The target is small ribosomal subunit protein uS7cz/uS7cy from Coffea arabica.

Target sequence: MSRRGAAEEKTAKSDPIYRNRLVNMLVNRILKHGKKSLAYQIIYRAVKKIQQKTETNPLSVLRQAIRGVTPDITVKARRVGGSTHQVPIEIGSTQGKALAIRWLLAASRKRPGRNMAFKLSSELVDAAKGSGDAIRKKEETHRMAEANRAFAHFR

Starting minibinder: GKEEYKEIARELKRKAEDYAKQHGGDDRKIAEKVVRLADAVINEDLSEEEMREKVEEAHLLLAALEQ

Here is the predicted structure of the unmutated complex.
Amino acid sequence: MSRRGAAEEKTAKSDPIYRNRLVNMLVNRILKHGKKSLAYQIIYRAVKKIQQKTETNPLSVLRQAIRGVTPDITVKARRVGGSTHQVPIEIGSTQGKALAIRWLLAASRKRPGRNMAFKLSSELVDAAKGSGDAIRKKEETHRMAEANRAFAHFR
Amino acid sequence: GKEEYKEIARELKRKAEDYAKQHGGDDRKIAEKVVRLADAVINEDLSEEEMREKVEEAHLLLAALEQ
Repeated sequence: MSRRGAAEEKTAKSDPIYRNRLVNMLVNRILKHGKKSLAYQIIYRAVKKIQQKTETNPLSVLRQAIRGVTPDITVKARRVGGSTHQVPIEIGSTQGKALAIRWLLAASRKRPGRNMAFKLSSELVDAAKGSGDAIRKKEETHRMAEANRAFAHFR
Repeated sequence: GKEEYKEIARELKRKAEDYAKQHGGDDRKIAEKVVRLADAVINEDLSEEEMREKVEEAHLLLAALEQ
């Protein structure tokens, strides 16, 4: 079964507050099988970079980035009258945040350089300010949904 | 409750003070921020939600320093 949302990491045992949901969602999307400790290292290094760049609460930056990238509508291919069309589909908050995190990580990986922590911190800071490839992906998705509003009843 | 957050903050403060003595630069600045957040939880009259938010930030920053 594919896992989505917050997953508990054993490195946070006995700490009732360590279970930050958004951090765990990022960890689960970064990792490849068997590498959760590396994923946590990447996230925590990115947190330090965010603190250094912004001198604000890194959790606030993360929340703003995810909120800005979170879609409330997407498009899916549907067969309508013998043709395939992009049909707008409203999505819930949980599904939207999962998409936002996927887009943030994909955008981060595409940035130049080898240091994933630096690339992720840069994308998160930019997204919190309303810029970057993840924001553009969300905006493109919303434009596509608007352009196809006439097909919304086929969802 | 509130006493749990204060207990956590005291431990975070202790660790961050030790870290700040052993490191310089940006890492020390982050450790010093953890101390300030923990001090607010321990010493100021905060709501439980305010305590939780400050402990959450302080814990994340300290965890980042220890990576």

All the structures and binding effects described here come from computation rather than measurement.

Introduced into the binder, Q67W gives a predicted affinity far below that of the starting design, our baseline. The glutamine, at the binder's C-terminal tip, rests against target Q41 and Y44. With tryptophan there, the binder cannot be placed reliably, so there are no new contacts to explain the loss.

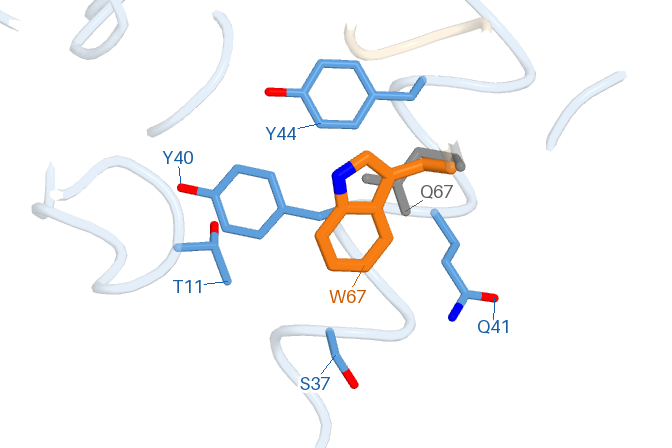
Q67W overlaid on the earlier pose, with the old side chain gray, the new one orange, and target residues including Q41 and Y44 blue. Dashes in these pictures mark polar contacts in a single prediction; a bond that most other predictions lack is treated as absent in the text.

With K33L, the binder is predicted to hold the target much less tightly. This helix 2 lysine lies against target Q51 and hydrogen-bonds to it. A leucine side chain cannot make that bond, which may be why the variant finds no convincing pose.

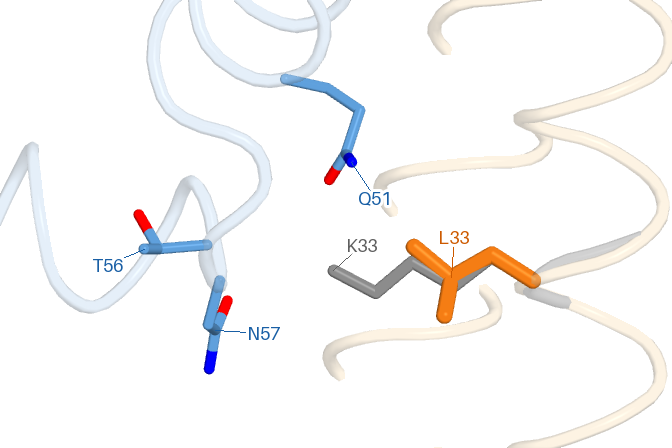
K33L overlaid on the earlier pose, with target Q51, T56 and N57.

My guess from the prediction is that E66L strengthens binding, and this variant becomes the baseline. Neither glutamate nor leucine, here at the end of helix 3, touches the target consistently. The binder shifts its pose, but direct contacts do not explain the gain.

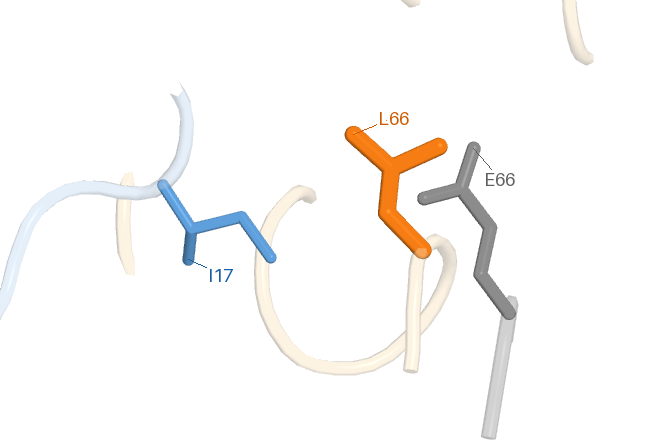
E66L, shown with target I17.

I would flag H59N for a predicted loss of affinity. The helix 3 histidine leans on target Y18, whereas asparagine touches target I17 and hydrogen-bonds to the backbone of P16 and I17. Binder E4 also gains a salt bridge to target K13. These polar contacts apparently fail to repay the lost ring packing, and the histidine stays.

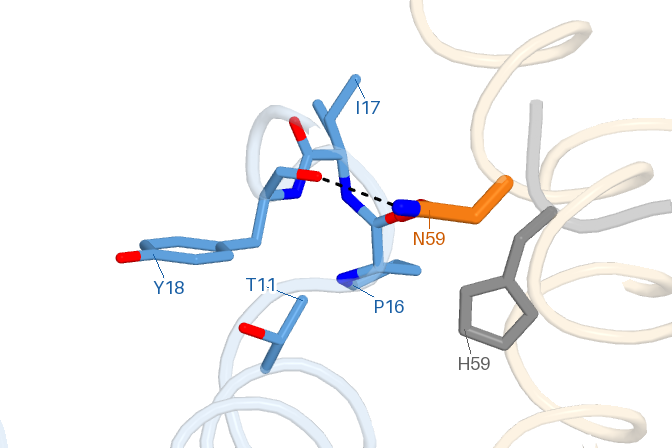
H59N, shown with target P16, I17 and Y18.

The expected consequence of Q67W, now on the E66L background, is weakened binding. Glutamine here touches only target Y44, while tryptophan reaches both Q41 and Y44. The extra contact does not account for the decline, and the change is dropped.

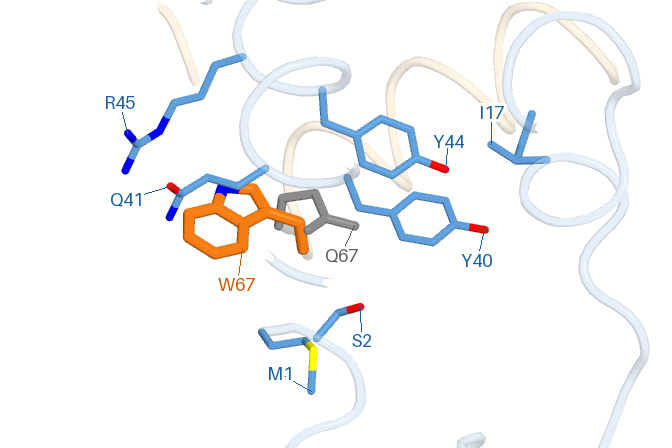
Q67W among target Y40, Q41, Y44 and R45.

As modelled, H59D makes the binder worse at binding the target. The histidine's contact with target Y18 gives way to packing and a salt bridge between aspartate and target R19, and binder R52 no longer sits close to the like charge of target R63. That sounds favorable, but as with asparagine, leaving Y18 may cost more than the new arrangement returns.

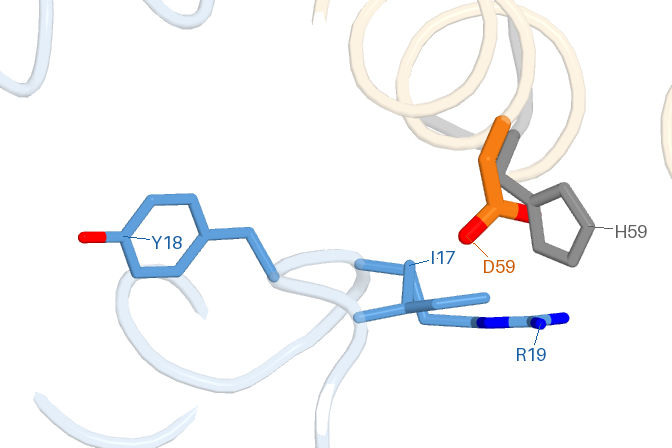
H59D, shown with target I17, Y18 and R19.

Put into the baseline, E56K severely compromises the computed affinity. The helix 3 glutamate forms a salt bridge with target R63, and the lysine variant has no dependable pose. Reversing the charge presumably turns an attraction into a repulsion.

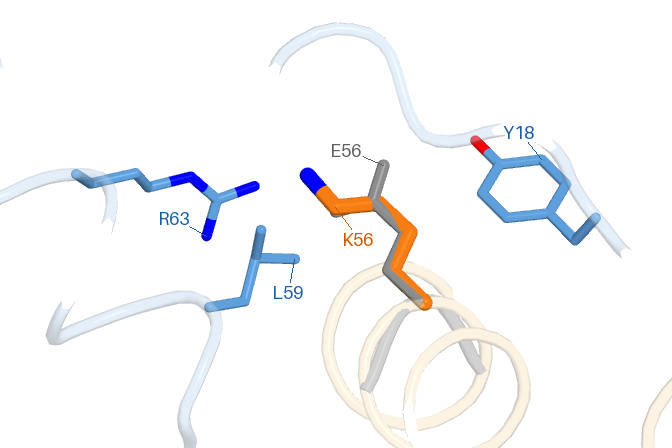
E56K overlaid on the earlier pose, with target Y18, L59 and R63.

With L60F, the modelled binder appears to bind about as tightly as the baseline. The helix 3 leucine sits on a hydrophobic patch of target Y44, V47 and L59, and phenylalanine extends this to V23 and P58. Binder H59 picks up target D15, and binder R52 moves clear of target R63. However, binder K33 loses a hydrogen bond to the target T56 backbone, and binder A64 comes off target K48. Gains and losses may simply cancel, and leucine is kept.

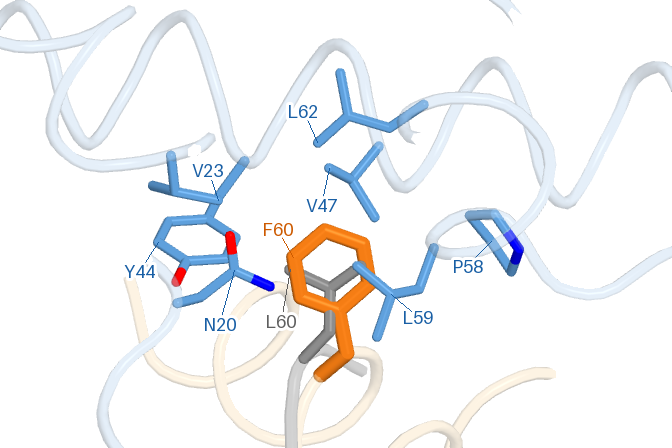
L60F among target V23, Y44, V47, P58 and L59.

My reading of the prediction is that E57L weakens binding greatly. The helix 3 glutamate lies across target N57 and P58, while leucine keeps only N57, and binder H59 loses target Y18. A branched hydrocarbon seems a poor match for this partly polar spot, where a target loop runs into a helix.

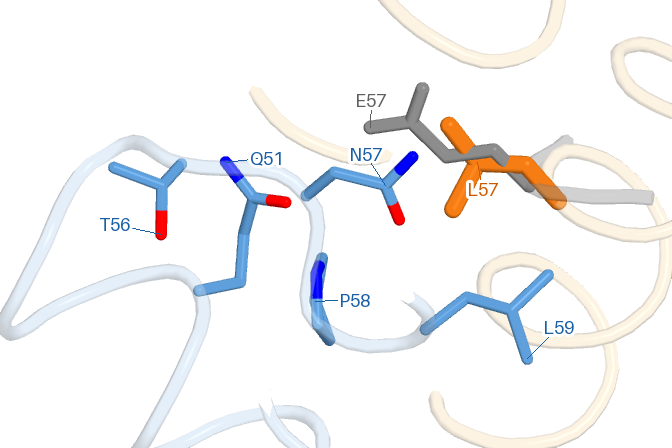
E57L, shown with target Q51, N57 and P58.

E56L earns a flag for a large predicted loss of affinity. The glutamate's salt bridge to target R63 is gone, and leucine only grazes target L59 and R63. The pose shifts, with binder E53 taking up the arginine and binder K33 losing its packing against target Q51 and its bond to the T56 backbone. Together with E56K, this suggests that the acid needs to be at position 56 itself.

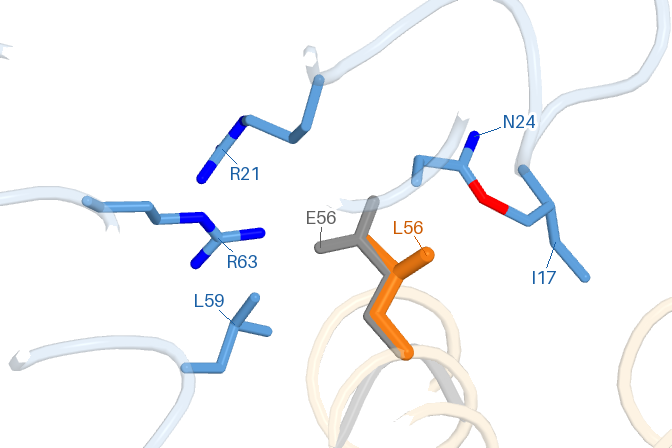
E56L with the old binder overlaid on the new pose, showing target L59 and R63.

The computed consequence of A64V is weaker binding. The helix 3 alanine fits against target Y44 and K48, and valine adds V47. But the binder moves, separating its D26 from target Q52 and breaking the bond from its K33 to the target T56 backbone. I suspect the bulkier side chain levers helix 2 away from those contacts.

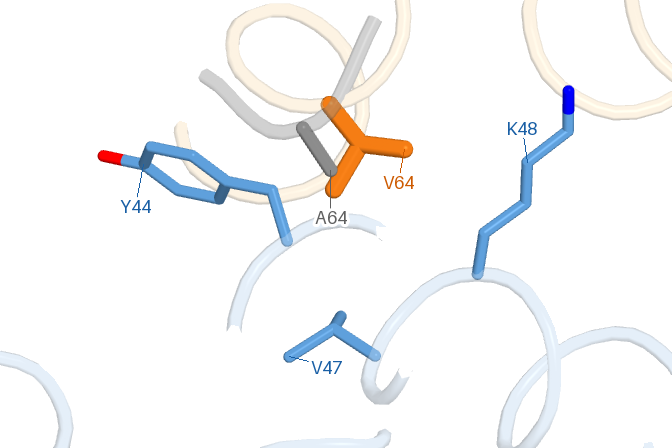
A64V, shown with target Y44, V47 and K48.

On the E66L background, K33L is predicted to make the binder bind far worse. Here the lysine lies against target Q51 and hydrogen-bonds to both Q51 and the T56 backbone. Leucine again leaves the binder without a reliable placement, probably because its side chain can supply neither bond.

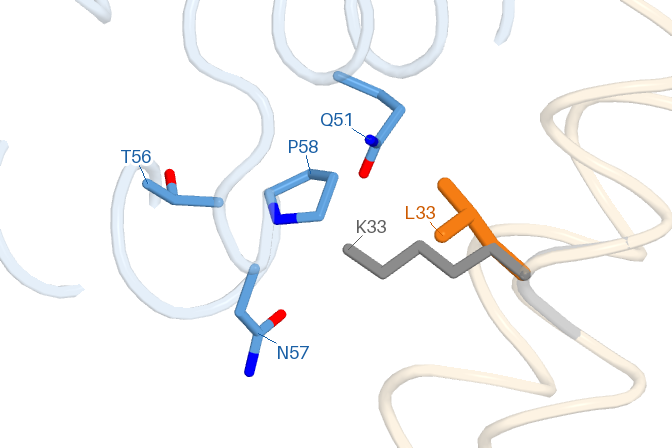
K33L overlaid on the earlier pose, with target Q51, T56, N57 and P58.

Introduced into the binder, E57Y improves the predicted affinity, and it joins E66L in the baseline. Tyrosine keeps the glutamate's contacts with target N57 and P58, and adds both packing and a hydrogen bond to target Q51. In the shifted pose, binder K33 lets go of Q51 and the T56 backbone. A flat ring with a polar tip plausibly suits a site that offers a proline to lie on and an amide to bond with.

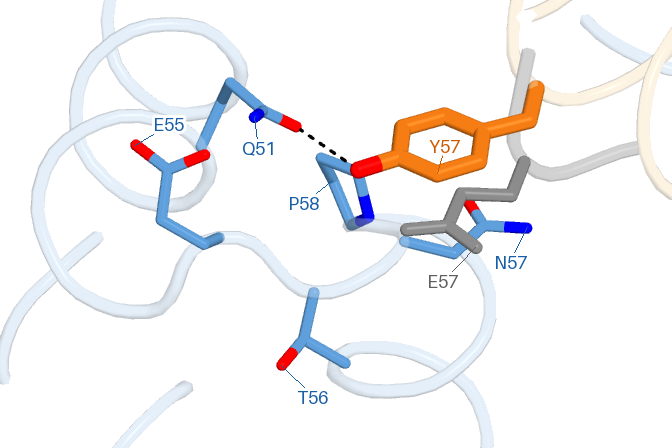
E57Y among target Q51, T56, N57 and P58.

With Y57Q, the binder is expected to bind much less tightly than the new baseline. Glutamine still hydrogen-bonds to target Q51 and touches N57 and P58, but it lacks the tyrosine's packing against Q51. The pose moves, and binder L61 and A64 lose target P58 and V47, respectively. So the hydrogen bond seems insufficient without the ring.

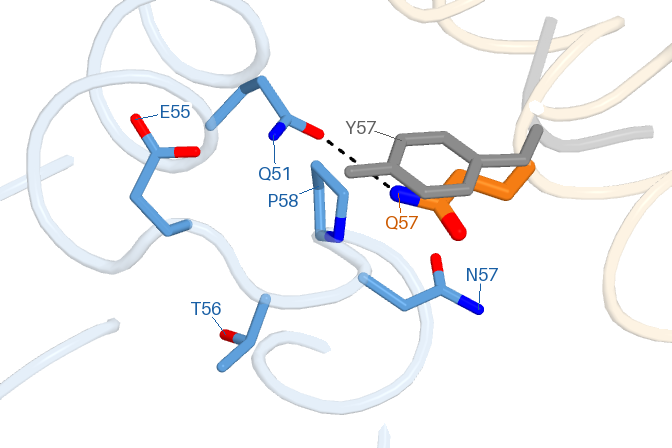
Y57Q among target Q51, T56, N57 and P58.

My guess from the computation is that H59N, on the E57Y/E66L background, leaves binding essentially unchanged. The histidine now only brushes target D15, P16 and R19, and asparagine settles against target I17. There is no longer a contact with target Y18 to lose, which may explain why the earlier penalty disappears. The baseline keeps its histidine.

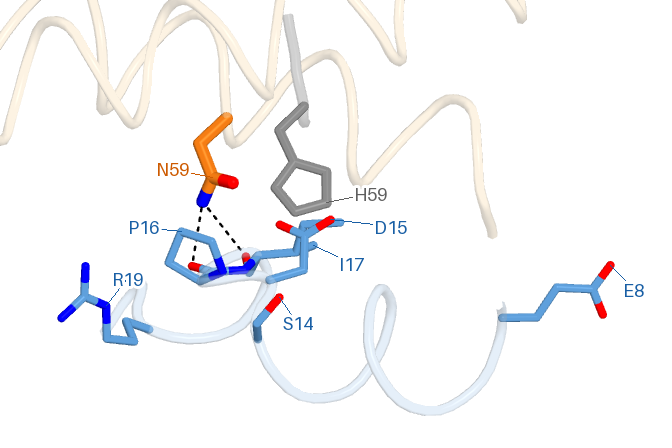
H59N, shown with target D15, P16, I17 and R19.

I would flag L60Q for a steep drop in predicted affinity. The leucine nestles among target Y44, V47, P58 and L59, and the glutamine variant yields no trustworthy pose. Since phenylalanine is tolerated on the earlier background, the likely problem is burying a polar amide on a hydrophobic surface.

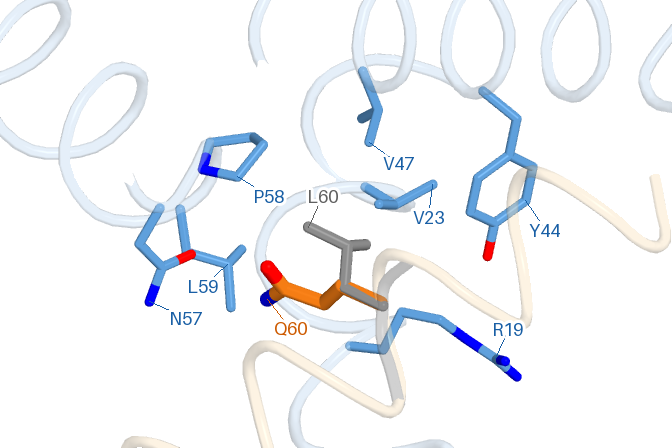
L60Q overlaid on the earlier pose, with target Y44, V47, P58 and L59.

The best design overall is E57Y/E66L, which has a confidently modelled interface and is predicted to bind far better than the start.

Final sequence: GKEEYKEIARELKRKAEDYAKQHGGDDRKIAEKVVRLADAVINEDLSEEEMREKVEYAHLLLAALLQ

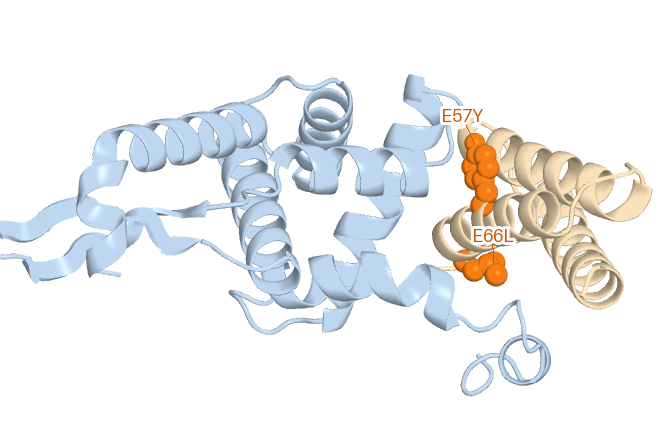
The whole final complex, with the target pale blue, the binder pale orange, and the E57Y/E66L side chains as orange spheres.

The predictions favor a binder whose helix 3 carries most of the interface. They want an acid at binder position 56 to pair with target R63, and tyrosine at 57 to lie on target N57 and P58 while packing and bonding with Q51. Binder position 60 needs a hydrophobic side chain, leucine or phenylalanine, for the patch around target Y44, V47 and L59. Nearby, binder L61 covers target Q51 and P58, binder A63 and A64 sit against target Y44, and leucine is favored at binder position 66 without any steady contact. From helix 2, binder D27 and I30 meet target K48 and binder D26 meets target Q52, though no variant tests them.

The predictions argue against removing or reversing the binder's charge at 56, and against leucine or glutamine at 57, a polar side chain at 60, valine at 64 and tryptophan at 67. They also favor keeping binder K33 and H59 in poses where these engage target Q51 and Y18, respectively. An added contact is a poor guide on its own, so each change should be judged by what happens across the whole interface.